A nanobody against an archaeal Roadblock/LAMTOR2 domain protein

The binder covers a surface where helices, strands and loops meet on a Roadblock/LAMTOR2 domain-containing protein from a Thermoproteota archaeon. The patch mixes acidic side chains with leucines, an isoleucine and a methionine.

Target sequence: MFREVSLSERLERLLKLLTNDCPNVEAAALVSTDGLIMASALNGDADEDKVAAMSAALLSVAEKIGRELGRGDFEAAIVRGSEGLAIVTPVDSEALLVVLAGKRSRLGLILYEMKHVSNMLKQELKGVQPL

Starting nanobody: QVQLVETGGGLVQAGGSLRLSCATSGFTVSSARSGWYRQAPGKERELVASIARGGKTYYADSVKGRFTISRDNAKNTISLEMNSLKPDDTAVYYCNILIFGRGVYENWGQGTQVTVSS

In silico complex, binder last:
């Protein structure tokens, strides 16, 4: 109606900045805090619904830990496994950015790029676009 | 299917009040992020206020303290109570929703004119 490309497509394009430009990032997703996939850039056969549901569950525990143990507001949750990283960071009060990265990933670089993309995703979700 | 209809606009003197209402249908209003936007002639559309699915609100600095967004789940309406209106508040006001499901769905109303005379 007012744009050539849907909001979902614009969100997917932003997620692809992570999978295309950040070494070892295998998947990126935008997920609602209640566990619904909003947009994704997944390489291969990753299960979007599983990524979304597990990310929301991780957020719930991470927020409780932060609050109950005096660590403050949620900024990131990181699972480091033998095959790589799963990283969950906030976009806004209702949305999360999720990244899956392989072995020997550079966490600091990935977090930096995630912050950059998160800011762009946040602006898209505000609906504030030049008209 | 999804429909948004704004009402409550009109002409009001500076210092006055208006209440905008957005009647919604085709979705559960509590499952969507809702907002009010405005666009004055020759200006870009701007976010005025929003309310998250969980009820957290946001207000633009220019309206903070004067405007209140609310949601009535029983009536499927989103409202904007506007107090202490100024000529600079003159604009077409649009309600907007984002529905979170498999993907994100954005919908807009047709707009309602608010004119604040000095």
């Amino acid at each position: 109606m007012f744009r050539e490309v849907s909001l979902s497509e614009r969100l997917e394009r932003l997620l692809k900045l992570l999978t295309n430009d950040c070494p070892n990032v295998e998947a990126a997703a935008l997920v609602s805090t209640d566990g619904l996939i909003m947009a994704s850039a997944l390489n291969g056969d990753a299960d979007e619904d599983k990524v979304a549901a597990m990310s929301a569950a991780l957020l719930s525990v991470a927020e409780k830990i932060g609050r109950e143990l005096g660590r403050g507001d949620f900024e990131a949750a990181i699972v480091r496994g033998s095959e790589g990283l799963a990283i969950v960071t906030p976009v806004d009060s209702e949305a999360l950015l999720v990244v899956l990265a392989g072995k020997r990933s550079r966490l600091g670089l990935i977090l930096y790029e995630m912050k950059h993309v998160s800011n762009m995703l946040k602006q898209e979700l505000k609906g504030v676009q030049p008209l | 299917q999804v429909q948004l209809v704004e009402t409550g606009g009109g002409l009001v003197q500076a210092g006055g009040s208006l209440r905008l209402s957005c009647a919604t249908s085709g979705f559960t209003v509590s499952s969507a992020r809702s907002g009010w936007y405005r666009q004055a002639p020759g200006k870009e559309r701007e976010l005025v206020a929003s309310i998250a699915r969980g009820g957290k609100t946001y207000y633009a600095d220019s309206v903070k303290g004067r405007f209140t967004i609310s949601r009535d789940n029983a009536k499927n309406t989103i409202s904007l109570e506007m107090n202490s209106l100024k000529p600079d508040d003159t604009a077409v006001y649009y309600c907007n929703i984002l529905i979170f499901g498999r993907g994100v769905y954005e919908n807009w109303g047709q707009g309602t004119q608010v004119t604040v005379s000095s």

Numbering runs sequentially along each chain, with no antibody scheme. All structures and binding effects here are computed, not measured, and may be mistaken. Each variant is built on the reference, the best design so far, and compared with it.

A to F at position 52, in CDR2, likely makes a better binder than the reference. Alanine touches only target E94, whereas the ring lies across D92, S93 and E94, and binder L47 gains contact with target K126. The broader coverage probably explains the gain. This variant becomes the reference.

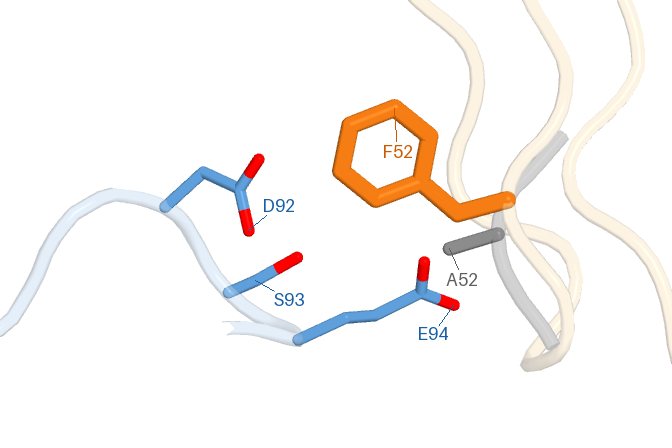
A to F at binder position 52 beside target D92, S93 and E94, with the old side chain gray, the new one orange and target residues blue. Dashes in these pictures mark polar contacts in a single prediction; only those that persist from model to model count as bonds in the text.

The binder is altered by R to S at position 53, in CDR2. Its predicted grip loosens greatly. Arginine forms salt bridges with target D34 and E94. Serine still hydrogen bonds to E94, but is short and uncharged, so the lost charge pairing is the likely cost.

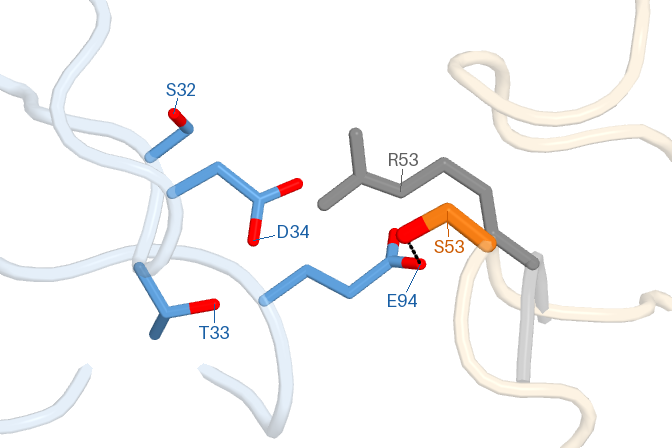
R to S at position 53, with target S32, T33, D34 and E94.

Think of R to T at position 33 in CDR1, with L to S at 98 and G to L at 103 in CDR3, as a large predicted downgrade. In the reference, binder R33 pairs with target D92 and E94, L98 rests against target L125, and G103 bonds backbone to backbone with target I37. The variant has no reliable placement, and the blame cannot be divided.

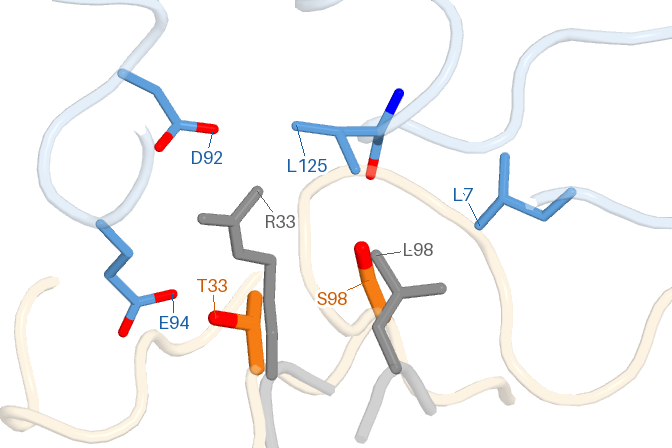
R to T at 33 and L to S at 98, overlaid on the earlier pose, with target L7, D92, E94 and L125.

L to I at position 98 is likely on par with the reference. Isoleucine keeps contact with target L125 and adds L7. Binder G54 gains a backbone hydrogen bond to target E94, while binder V104 loses its bond to target S8. Either hydrophobic shape seems to fit, and leucine stays.

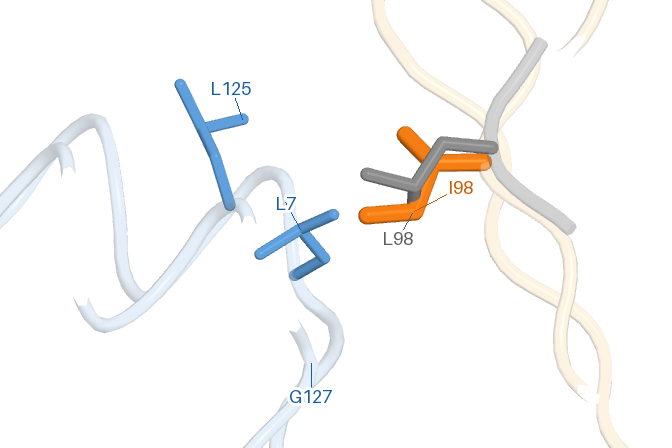
L to I at position 98, with target L7, L125 and G127.

The next variant carries R to N at position 33, R to L at 53 and G to L at 103. Its modelled grip is far weaker, with no dependable pose. Neutral side chains cannot replace the salt bridges to target D34, D92 and E94, a plausible cause, though the change at 103 may also contribute.

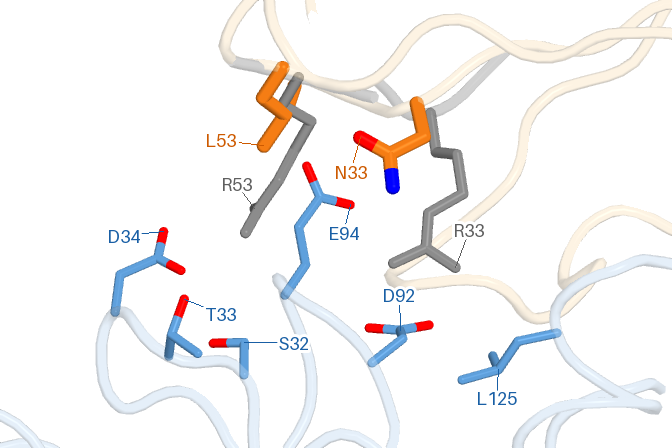
R to L at 53 and R to N at 33, overlaid on the earlier pose, with target S32, T33, D34, D92, E94 and L125.

Consider G to S at position 101, in CDR3, a neutral change for predicted binding. Both residues only graze target L36 and I37, so the small hydroxyl side chain appears to add little. Glycine stays.

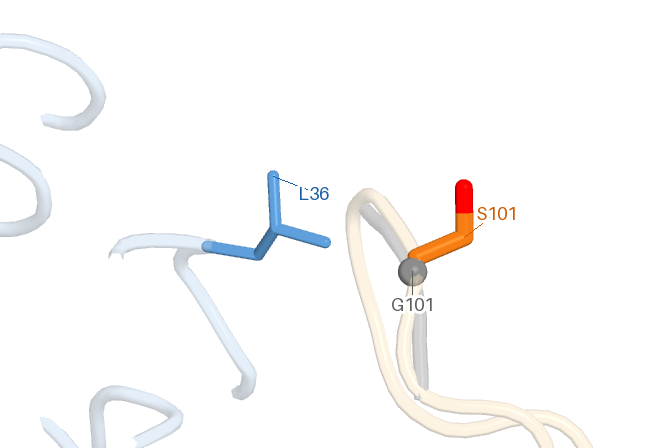
G to S at position 101, with target L36.

R to M at position 33, with F to Y at 100 and G to Y at 103 in CDR3, likely makes a far poorer binder. Methionine removes the charge facing target D92 and E94, one tyrosine adds a hydroxyl to the ring touching target M38 and E94, and the other adds bulk near target I37. No trustworthy pose emerges to tell these effects apart.

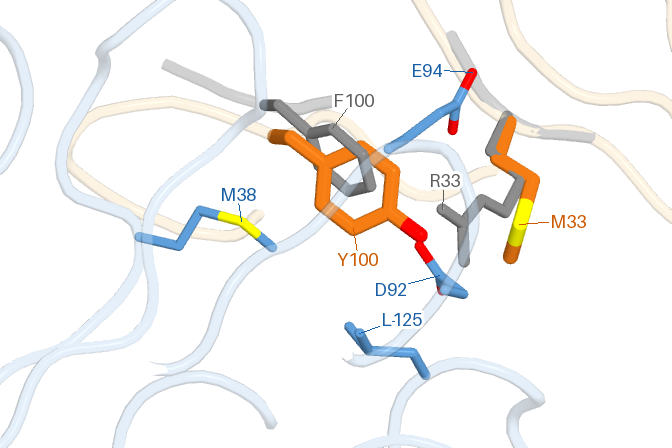
F to Y at 100 and R to M at 33, overlaid on the earlier pose, with target M38, D92, E94 and L125.

The binder is altered by R to K at position 33. Its predicted hold weakens sharply, and its placement becomes uncertain. Lysine keeps the positive charge, so charge alone seems insufficient. Arginine's longer reach and flat, forked tip probably let it engage target D92 and E94 together, which none of the replacements offers.

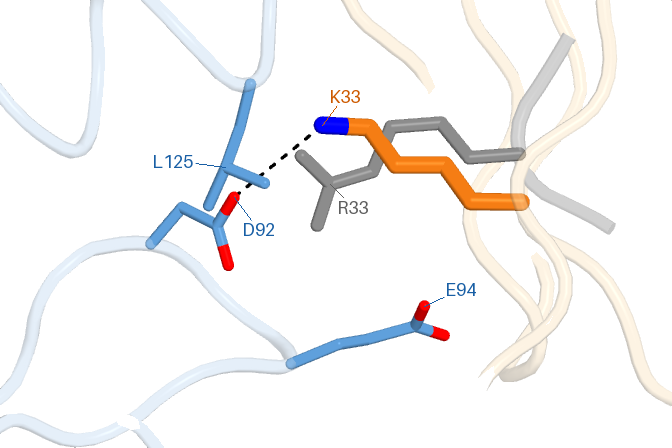
R to K at position 33, with target D92, E94 and L125.

Think of V to R at position 104, in CDR3, as a major downgrade to modelled binding. Valine nestles among target L7, L11 and M38. Arginine hydrogen bonds to S8 and the M38 backbone but leaves both leucines, and binder G103 loses its bond to target I37. Binder W108 newly touches target Q129, yet the hydrophobic pocket appears to need something compact.

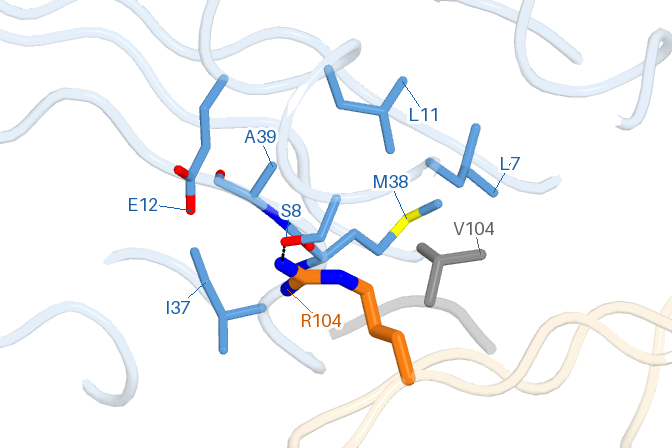
V to R at position 104, with target L7, S8, L11, E12, I37, M38 and A39.

R to G at position 102, in CDR3, likely improves on the reference. Arginine touches target I37 and forms salt bridges with E48 and D49. Glycine gives these up and bonds backbone to backbone with I37. Its flexibility may let the loop settle closer, outweighing salt bridges at the edge of the site. This variant becomes the reference.

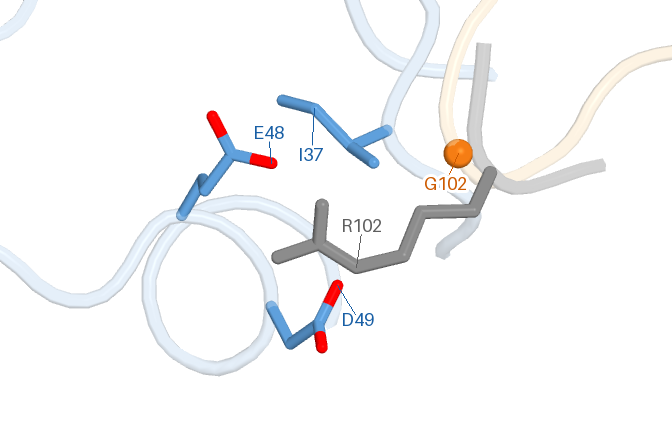
R to G at position 102, with target I37, E48 and D49.

The next variant carries S to K at position 31 in CDR1, K to D at 56 in CDR2 and Y to T at 105 in CDR3. Its predicted grip tightens. Positions 31 and 105 make no lasting target contact before or after, and 56 only brushes target S93 either way, so the contacts do not explain the gain. All three changes carry forward, with none singled out for credit.

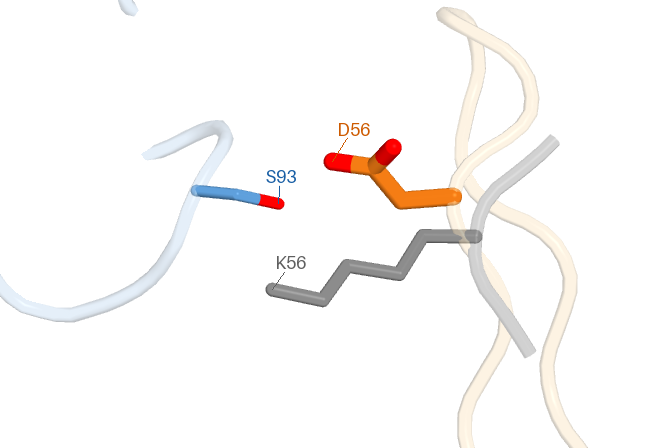
K to D at position 56, with target S93.

F to Q at position 100 amounts to a large predicted downgrade. The ring lies against target L36, M38 and E94, and with glutamine the binder finds no convincing pose. A flexible polar amide is probably a poor cover for this largely hydrophobic spot.

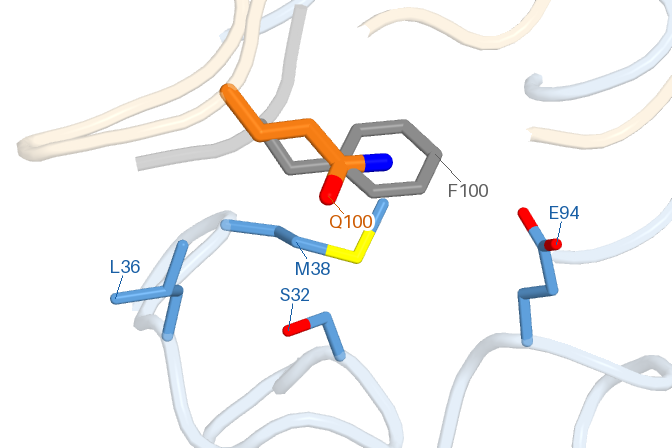
F to Q at position 100, with target S32, L36, M38 and E94.

G to L at position 103, on its own, likely makes a far poorer binder. Leucine touches target S8, but the backbone bond to I37 disappears. Binder L47, F52 and F100 lose target K126, S93 and L36 respectively, although binder E106 gains a salt bridge with target R10. A bulky side chain here seems to shift the whole fit, consistent with the earlier variants carrying leucine or tyrosine.

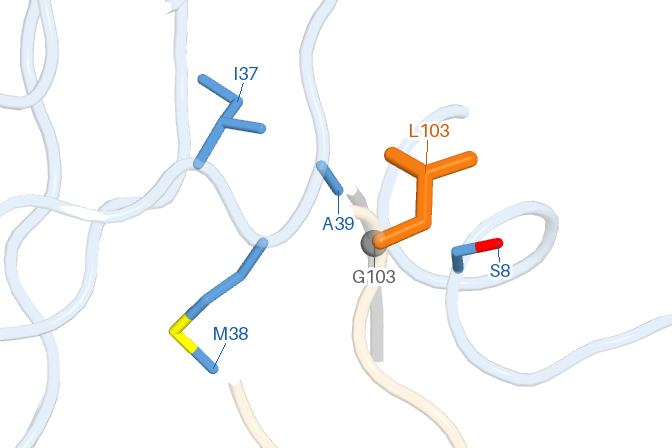
G to L at position 103, with target S8, I37, M38 and A39.

The binder is altered by Y to Q at position 58 in CDR2, with N to D at 96 and V to I at 104 in CDR3. Its computed grip is much looser. Position 58 slips to glancing contact with target K126, and 96 loses its faint touch on target V128. Isoleucine keeps target L7 and M38 but loses L11 and the hydrogen bond to S8. Binder G102 releases target I37, while binder E106 pairs with target R10. Crowding at 104 is plausible, but this variant does not isolate it.

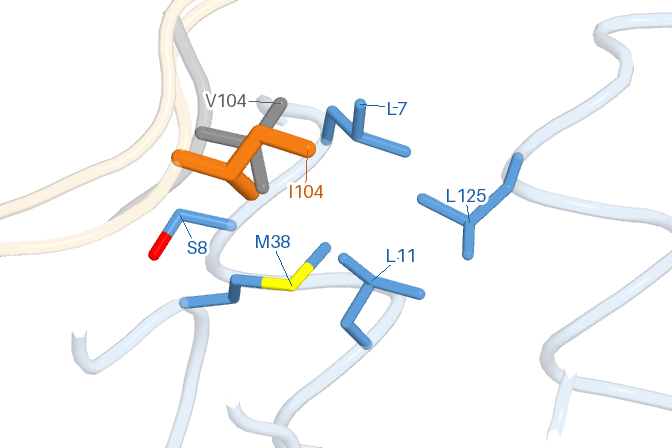
V to I at position 104, with target L7, S8, L11, M38 and L125.

Think of D to S at position 56, with F to M at 100 and E to F at 106 in CDR3, as a steep downgrade to expected binding. Serine loses the light contact with target S93, and methionine trades target L36 for S32. The new ring at 106 leaves target V128 for L7, L125, K126 and G127. Meanwhile binder G101 and G102 lose their backbone bonds to target I37, suggesting a displaced loop, though the responsible change is unclear.

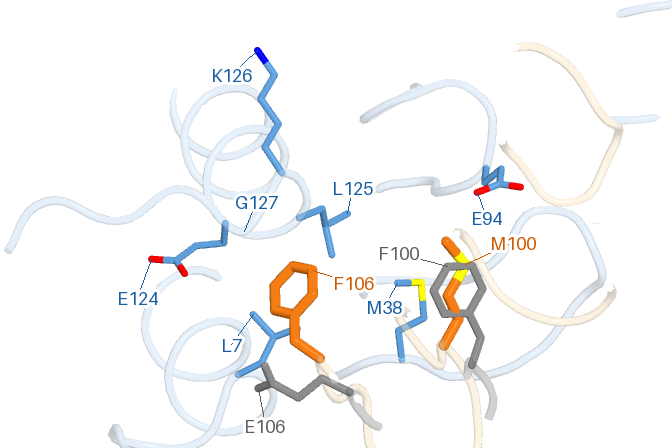
F to M at 100 and E to F at 106, with target L7, M38, E94, E124, L125, K126 and G127.

The best design differs from the start by K31, F52, D56, G102 and T105. It has a confidently modelled interface and is predicted to bind far better.

Final nanobody: QVQLVETGGGLVQAGGSLRLSCATSGFTVSKARSGWYRQAPGKERELVASIFRGGDTYYADSVKGRFTISRDNAKNTISLEMNSLKPDDTAVYYCNILIFGGGVTENWGQGTQVTVSS

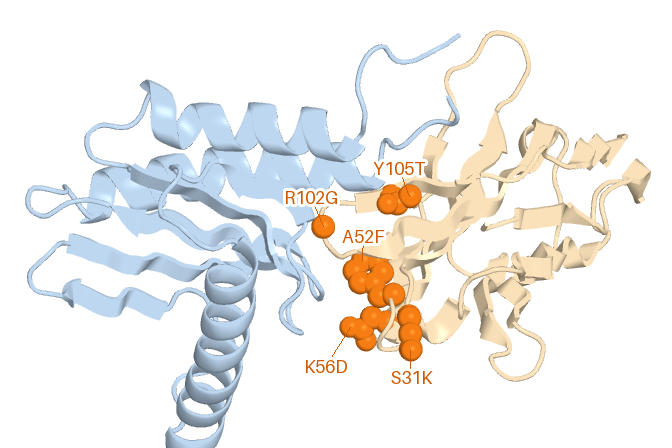
The final complex, with the target pale blue, the binder pale orange and side chains that differ from the start as orange spheres.

Against the target's acidic D34, D92 and E94, the predictions favor arginine at binder positions 33 and 53, with phenylalanine at 52 covering target D92 to E94. In CDR3 they favor phenylalanine at 100 over target L36 and M38, glycines at 102 and 103 bonding to the I37 backbone, and a compact valine at 104 among target L7, L11 and M38. Leucine or isoleucine serves at 98, and glycine or serine at 101, though serine was tried only before 102 changed. Binder Y37, R45, L47, Y58 and W108 complete the interface along target K126 to P130.

The predictions argue against lysine at 33, serine at 53, a polar amide at 100, bulk at 103 and a long charged side chain at 104. They also disfavor keeping the peripheral salt bridges of arginine at 102 over a close backbone fit along target I37.